Target: SRPBCC domain-containing protein from a Flavobacteriales bacterium.

Target sequence: MKTSSFKLQVTVHTTPQVIYDLLMDAKKHSALIGSKVKISQKVGGMFEVYDGYAHGVNLQLLPGQRIVQTWRANEAKWPKDHFSSIRFELQAIGKGRTRIVFHHKHVPADLVDNFKSGWREFYWEPLKAMFNT

Starting nanobody (VHH), numbered sequentially along the chain: QVQLQESGGGLVQAGGSLRLSCAASGTLSNVHYMGWYRQAPGKEREFVAAINKLGYTLYADSVKGRFTISRDNAKNTVYLQMNSLKPEDTAVYYCAVVLRDAVTRRLVTYWGQGTQVTVSS

Predicted structure:
């Protein structure tokens, strides 16, 4: 199976801690993306986003700084036992703004463009709409 | 296009309550969320509260526990119940509707004209 990795970046006009809390709280995360979220706040805990469309396990949680998770989607092309990984790096850049550096590694290569678009549509656009007014 | 009409602002003493309303009309398909923002003189507009179509809510830390956002889907109206008001809550409050454009799939924000809330000490 071929995999590929990609990096995305966005600037959001709020603090790293606000973004971290939003991504790690089920109700806040659901308010952001517009669909149901279940998420543990513990390393080793599980999460599901988009009504179970995607799920994984929390690998590293550094409040206000970093979130690392395994991640897979319920796509026909996704190999049965394969998990990708995602990482959010939250960097304060002054004036109450945060640069999010996002990595998605070991993605099934045929799905890379779809997930780039999906992260933009369901995460970056709502974050910017909410805070970059 | 979307049109927003805020009401319910005014002058209130500290510790008092106000309820803001925002009626939305026009083309309201694919609403992502409705919400409230505020802007005090000399400050940037800041997020206050949002509610999505599933009823999940998000609040700014400065208003958590004092403000409650709710919606009436039949009337396309969103409300902000503001309790335990403080002079620091004095601002123009703006209603916002964020919807996903069916053609471009981009989020578009529509703003109301704003309603003044003044909290006296």
């Amino acid at each position: 199976m071929k995999t590929s990795s990609f990096k995305l970046q966005v600037t959001v006009h709020t603090t790293p801690q606000v973004i971290y809390d939003l991504l790690m709280d089920a109700k806040k995360h659901s308010a952001l993306i517009g669909s149901k979220v279940k998420i543990s706040q513990k390393v080793g805990g599980m999460f599901e986003v988009y009504d179970g469309y995607a799920h994984g396990v929390n690998l590293q949680l550094l409040p206000g700084q970093r979130i690392v998770q395994t991640w897979r989607a319920n796509e026909a092309k996704w190999p049965k036992d394969h998990f990708s990984s995602i990482r959010f790096e939250l960097q304060a850049i002054g004036k109450g703004r945060t640069r999010i550096v996002f990595h998605h590694k070991h993605v099934p290569a045929d799905l890379v463009d779809n997930f780039k678009s999906g992260w933009r549509e369901f995460y970056w656009e709502p974050l910017k709409a909410m805070f970059n007014t | 296009q979307v049109q927003l009409q805020e009401s319910g602002g005014g002058l209130v003493q500290a510790g008092g309550s106000l309820r803001l309303s925002c009626a939305a009309s026009g083309t309201l398909s694919n609403v992502h969320y409705m919400g409230w923002y505020r802007q005090a003189p000399g400050k940037e507009r800041e997020f206050v509260a949002a509610i999505n179509k599933l009823g999940y809510t998000l609040y700014a830390d400065s208003v958590k526990g004092r403000f409650t956002i709710s919606r009436d889907n039949a009337k396309n109206t969103v409300y902000l119940q503001m309790n335990s008001l403080k002079p620091e809550d004095t601002a123009v409050y703006y209603c916002a509707v964020v919807l996903r454009d069916a053609v471009t799939r981009r989020l578009v924000t529509y703003w109301g004209q704003g309603t003044q809330v003044t909290v006296s000490s």

Every structure and every effect on binding reported here was computed, not measured in an experiment.

Summary line: p.Tyr56Phe + p.Leu58Phe and predicted binding to the target. Direction: downward. These substitutions in the binder's CDR2 removed a hydroxyl at position 56 and added a ring at 58. Neither this variant nor the starting design could be placed reliably on the target, so contacts offered no explanation.

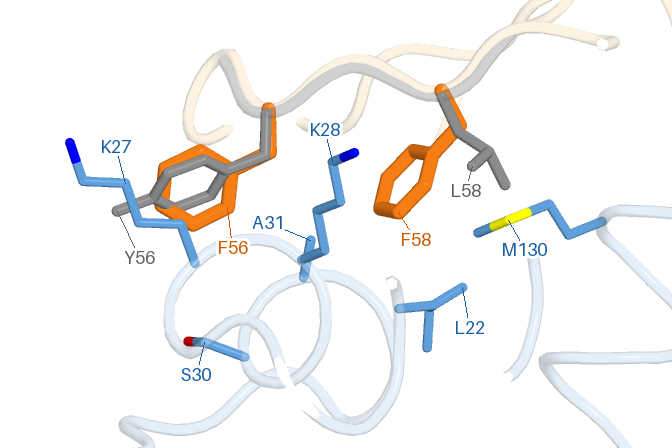
Binder p.Tyr56Phe + p.Leu58Phe, with the old binder laid onto the new pose, old side chains gray, new ones orange, and target residues including Lys27, Ala31 and Met130 blue. These views use one predicted model apiece and draw its polar contacts as dashes; a bond that most other predictions lack is treated as absent in the text.

The entry for p.Leu107Asn listed its predicted effect on binding as unfavorable. A hydrophobic CDR3 side chain became a polar amide, but the binding geometry stayed uncertain and the cause could not be traced.

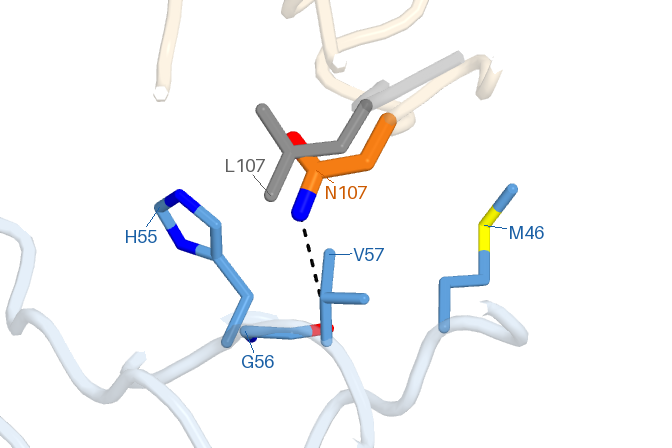
Binder p.Leu107Asn with target Met46, His55, Gly56 and Val57, the old binder laid onto the new pose.

The likely effect of p.Tyr56Phe + p.Leu58Gln was weaker binding in the model. Paired with Phe56, a polar residue at binder position 58 fell short of the start, as the aromatic one had. There was again no dependable pose to interpret, and the starting design remained the current lead.

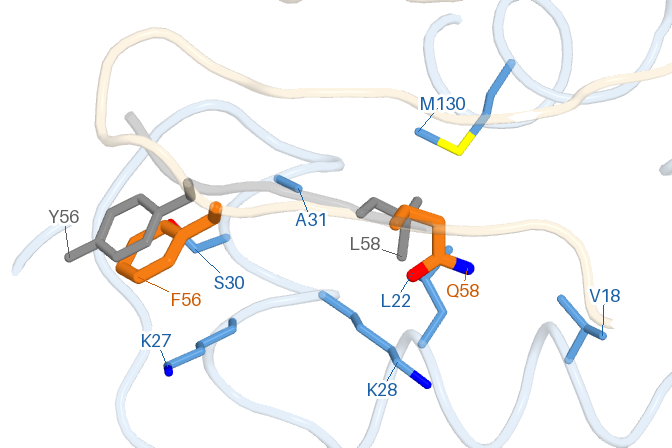
Binder p.Tyr56Phe + p.Leu58Gln with target residues including Leu22, Lys27, Ala31 and Met130.

Summary line: p.Tyr33Arg + p.Met34Asn and predicted binding. Direction: sharply upward. With these CDR1 substitutions, a well-defined complex emerged. Binder Arg33 hydrogen-bonded to the backbone of target Pro126 and lay against target Met130, consistent with a side chain that has a polar tip on an aliphatic stem. Binder Asn34 made no lasting contact with the target, although it could have acted through loop shape. The two effects were not separable, and both substitutions entered the current lead.

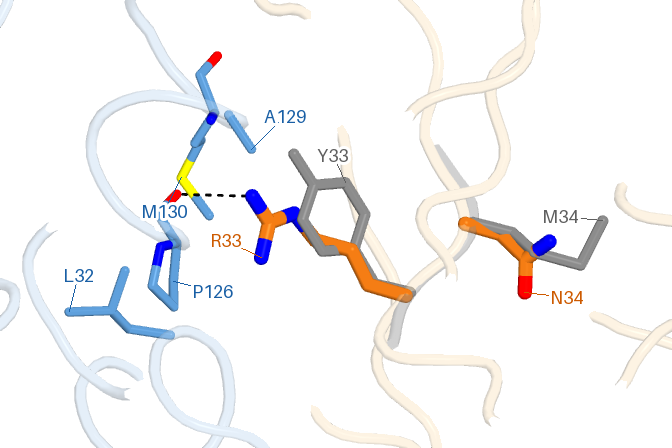
Binder p.Tyr33Arg + p.Met34Asn with target Leu32, Pro126, Ala129 and Met130.

The entry for p.Leu58Ala + p.Arg106Gly listed its computed effect on binding as strongly unfavorable. In the current lead, Leu58 nestled among target Leu22, Lys28, Ala31 and Met130, while CDR3 Arg106 formed a salt bridge with target Glu125. Truncating both left no reliable pose. Lost hydrophobic packing, lost charge pairing or a more flexible loop could each have contributed.

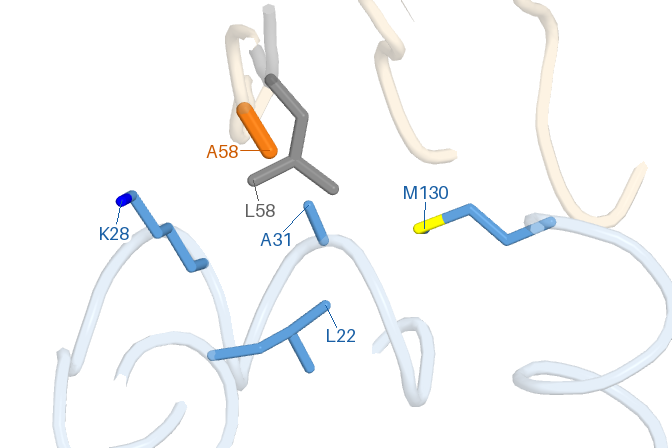
Binder p.Leu58Ala with target Leu22, Lys28, Ala31 and Met130.

The expected effect of p.Arg33Phe + p.Val108Tyr was stronger binding. Binder Phe33 gave up the hydrogen bond to target Pro126 and rested on target Ala129 and Met130, a nonpolar patch that plausibly suited a phenyl ring. CDR3 position 108 had no persistent target contact before or after, and binder Leu58 lost touch with target Leu22. The pair was carried forward, with the gain assignable to neither alone.

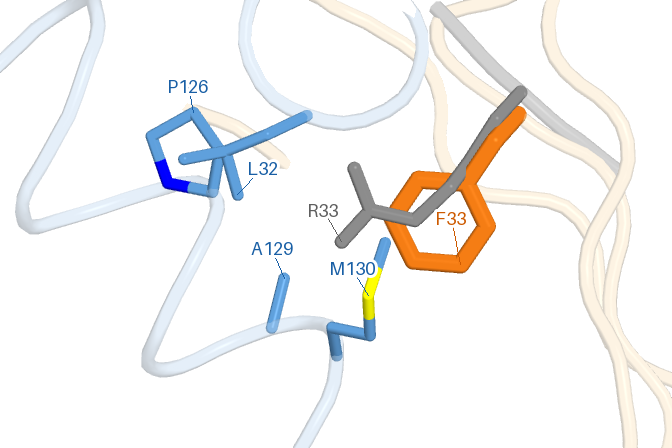
Binder p.Arg33Phe with target Leu32, Pro126, Ala129 and Met130.

Summary line: p.Phe33Val + p.Arg100His and modelled binding. Direction: steeply downward. In the current lead, Phe33 covered target Ala129 and Met130, and CDR3 Arg100 held target Glu121 through a salt bridge, packing and a hydrogen bond to its backbone. Shortening both side chains left the binder without a settled position, and this variant alone could not show which change was responsible.

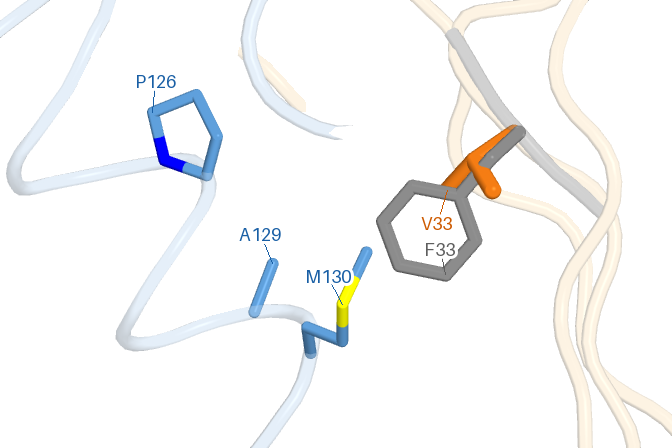
Binder p.Phe33Val with target Pro126, Ala129 and Met130, the variant laid onto the earlier design's pose.

The entry for p.Arg100His alone listed its predicted effect on binding as favorable. Binder His100 lacked the salt bridge but still touched target Glu121 and hydrogen-bonded to it. Elsewhere, binder Leu54, Leu58 and Arg105 gained contacts with target Gly34, Leu22 and Ser117, respectively, so the more compact residue may have let the surfaces settle together. This became the current lead, and it pointed to Val33 as the likely liability in the preceding pair.

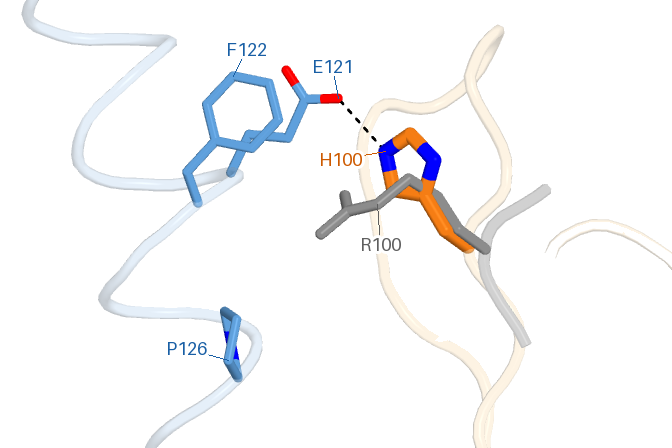
Binder p.Arg100His with target Glu121, Phe122 and Pro126.

The likely effect of p.His32Asn was a drop in predicted affinity. In CDR1, His32 had hydrogen-bonded to the backbone of target Leu32 and pressed against target Ile33 and Pro126, linking two helical segments. Asn32 sustained none of this, perhaps because its amide lacked the reach and surface of the ring. Binder Arg105 also lost its contact with target Ser117.

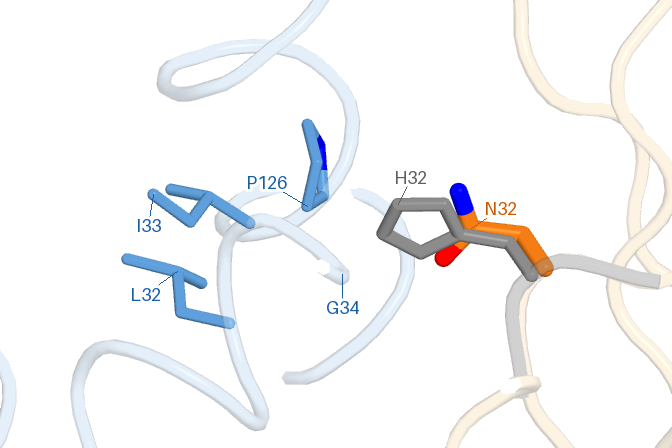
Binder p.His32Asn with target Leu32, Ile33, Gly34 and Pro126.

Summary line: p.Asn52Asp and computed binding. Direction: sharply downward. CDR2 Asn52 had lain against target Ala31 and hydrogen-bonded to the backbone of target Ser30 and Ala31, whereas the variant had no trustworthy pose. Aspartate has nearly the same shape but is charged and cannot donate hydrogen bonds, which probably made it a poor partner for backbone carbonyls.

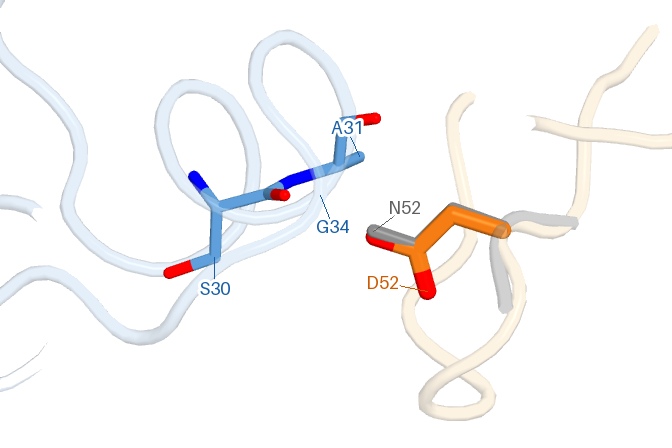
Binder p.Asn52Asp with target Ser30, Ala31 and Gly34, the variant laid onto the earlier design's pose.

The entry for p.Phe33Tyr listed its modelled effect on binding as strongly unfavorable. Restoring the starting residue added only a hydroxyl to the ring lying on target Ala129 and Met130, yet the complex became ill-defined. The hydroxyl may have lacked room or a partner there. In hindsight, removal of Tyr33 plausibly contributed to the earlier gain from p.Tyr33Arg + p.Met34Asn.

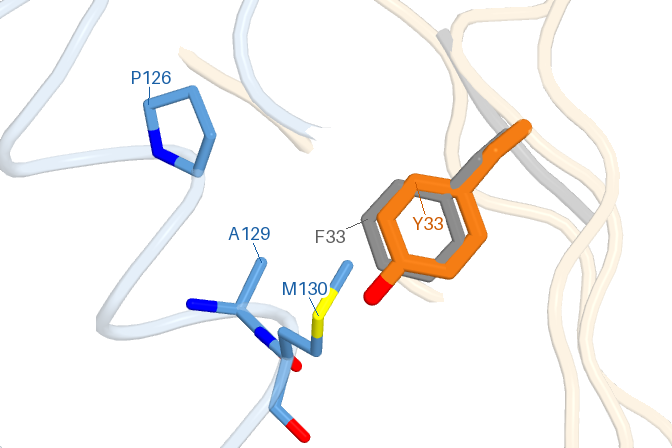
Binder p.Phe33Tyr with target Pro126, Ala129 and Met130.

The expected effect of p.Phe33Met was much weaker binding. The ring's contacts with target Ala129 and Met130 again gave way to an uncertain pose, so hydrophobicity alone seemed insufficient. Arginine had supported a defined complex here, which suggested that a flat group of suitable reach, or a compensating hydrogen bond, mattered. The current lead kept Phe33.

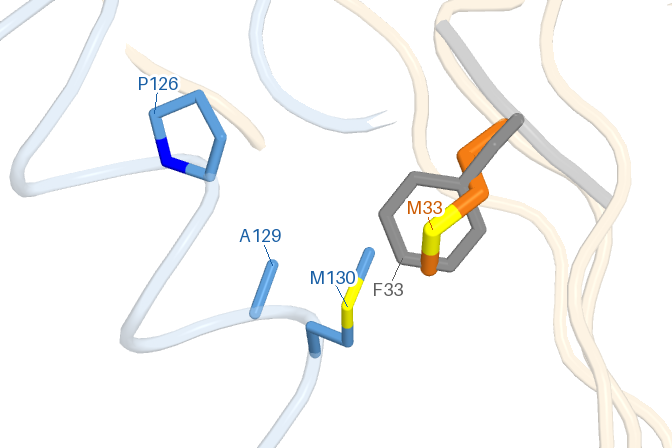
Binder p.Phe33Met with target Pro126, Ala129 and Met130.

Summary line: p.Thr57Tyr and predicted binding. Direction: upward. This CDR2 position only grazed target Ala31 with either side chain. Meanwhile, binder Asn52 lost its packing against target Ala31, and binder Lys53 and Leu54 lost theirs against target Gly34. The contacts did not account for the improvement, but Tyr57 joined the current lead.

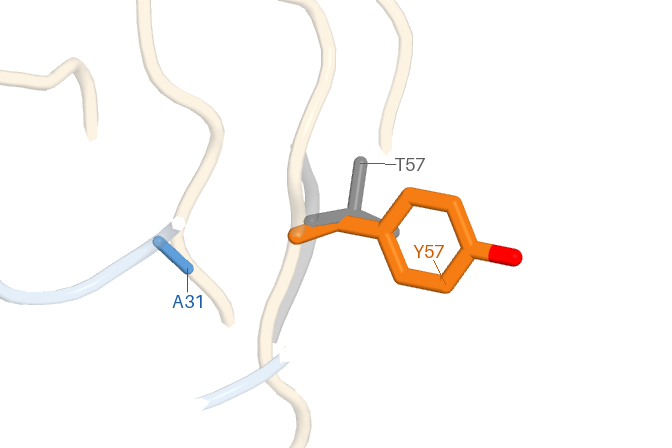
Binder p.Thr57Tyr with target Ala31.

The entry for p.Leu54Ile + p.Tyr56Leu listed its computed effect on binding as highly unfavorable. In CDR2, Leu54 had touched target loop residue Ser35, and Tyr56 had stretched along target Lys27, Ser30 and Ala31. The variant could not be positioned with confidence. Loss of the broad ring against the helix was one possible cause, and altered branching at position 54 another.

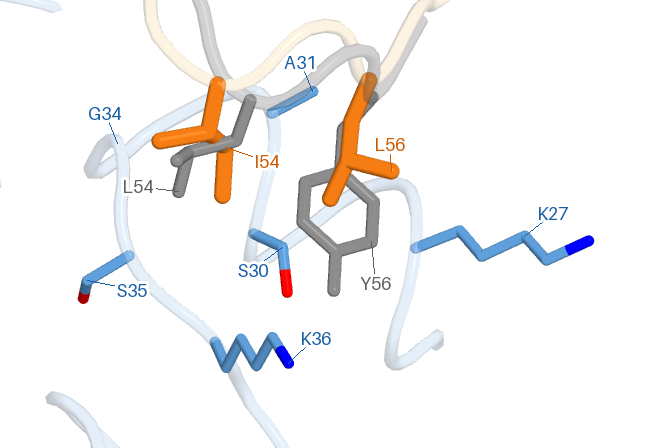
Binder p.Leu54Ile + p.Tyr56Leu with target residues including Lys27, Ser30, Ala31 and Ser35.

The likely effect of p.Ala50Ile + p.Arg105Gly was weaker binding in the model. CDR2 Ile50 turned a glancing contact with target Met130 into real packing. However, CDR3 Arg105 had leaned on target Ser117 and Glu121, forming a salt bridge with the latter, and Gly105 merely brushed target Glu121 and Glu125. Binder Arg106 also lost its packing and salt bridge with target Glu125. The CDR3 losses appeared to outweigh any benefit from Ile50.

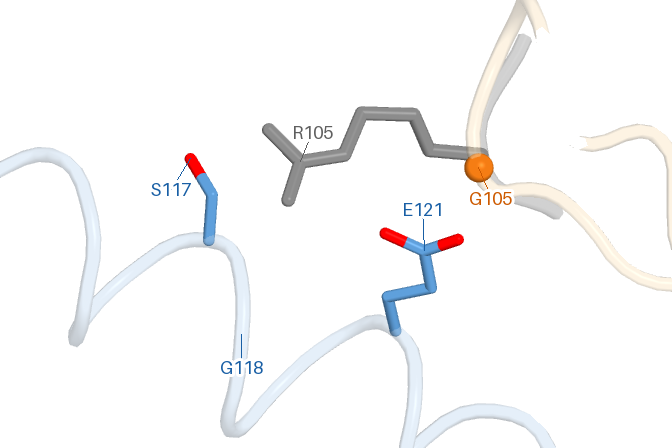
Binder p.Arg105Gly with target Ser117, Gly118 and Glu121.

Summary line: p.Tyr56Phe alone and modelled binding. Direction: downward. Binder Phe56 retained the contacts with target Lys27, Ser30 and Ala31, and a potentially repulsive approach between binder Lys64 and target Lys28 disappeared. Neither observation explained the decline. The tyrosine hydroxyl seemed to contribute in a way the contacts did not reveal.

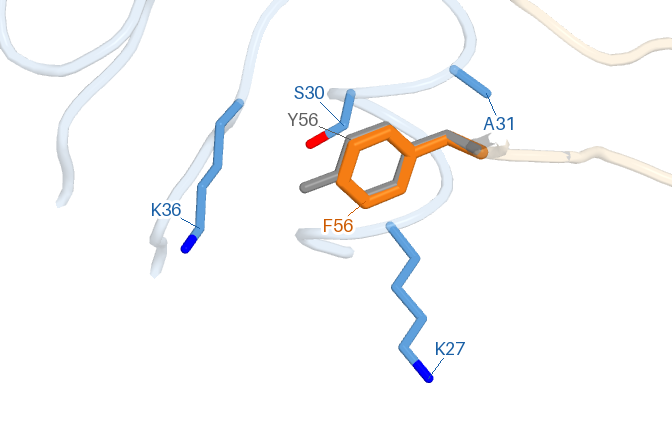
Binder p.Tyr56Phe with target Lys27, Ser30, Ala31 and Lys36.

The entry for p.Tyr56Trp listed its predicted effect on binding as strongly unfavorable. Where binder Tyr56 had fitted along target Lys27, Ser30 and Ala31, tryptophan yielded no dependable arrangement. Together with the phenylalanine result, this suggested that the site preferred both the size and the hydroxyl of tyrosine, which was retained.

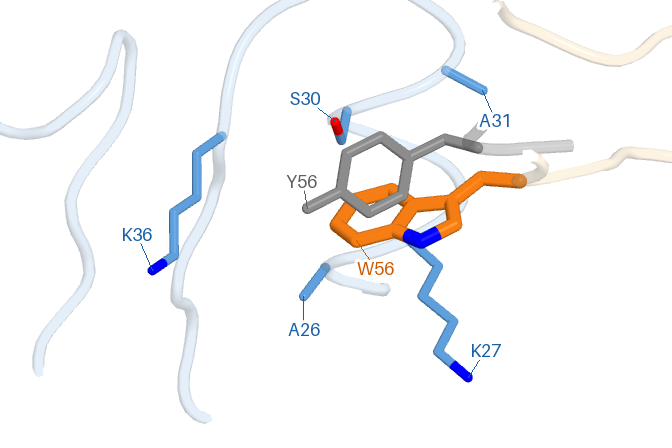
Binder p.Tyr56Trp with target Ala26, Lys27, Ser30, Ala31 and Lys36.

The best design overall carried p.Tyr33Phe + p.Met34Asn + p.Thr57Tyr + p.Arg100His + p.Val108Tyr. It had a confidently modelled interface and was predicted to bind far better than the start.

Final sequence: QVQLQESGGGLVQAGGSLRLSCAASGTLSNVHFNGWYRQAPGKEREFVAAINKLGYYLYADSVKGRFTISRDNAKNTVYLQMNSLKPEDTAVYYCAVVLHDAVTRRLYTYWGQGTQVTVSS

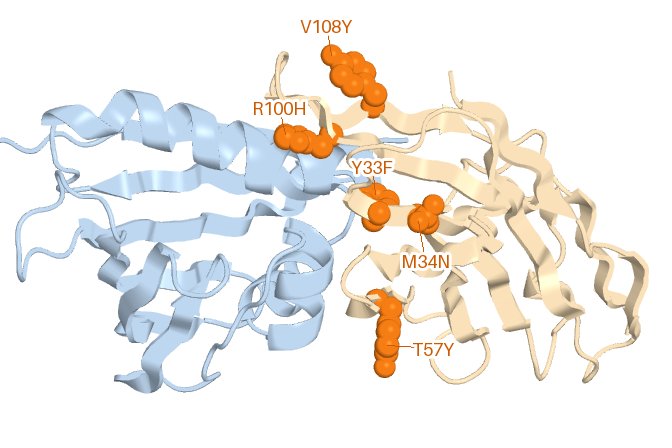
The whole final complex, with the target pale blue, the binder pale orange and side chains that differ from the start as orange spheres.

Overall, the predictions favored a binder that covered the target's nonpolar helical surface around Pro126, Ala129 and Met130. Phenylalanine was preferred at binder position 33, accompanied by hydrophobic Leu58, Val98 and Leu107. Framework Tyr37, Phe47 and Trp111 also contacted this region or its edge, although they were never varied. Along the target's Lys27 to Ser35 stretch, the favored binder residues were His32 and Asn52 for hydrogen bonds to the backbone and Tyr56 for packing, with Leu54 alongside. At the acidic patch, the models favored binder His100 and Arg105 facing target Glu121, and binder Arg106 facing target Glu125. Binder Tyr57 helped for unexplained reasons, while Asn34 and Tyr108 were never assessed alone.

In the binder, the predictions argued against Tyr, Met and probably Val at 33, Asn at 32, Asp at 52, and Phe or Trp at 56. On the evidence of paired substitutions only, they also disfavored Ile54 with Leu56, and cutting back Leu58, Arg105 or Arg106.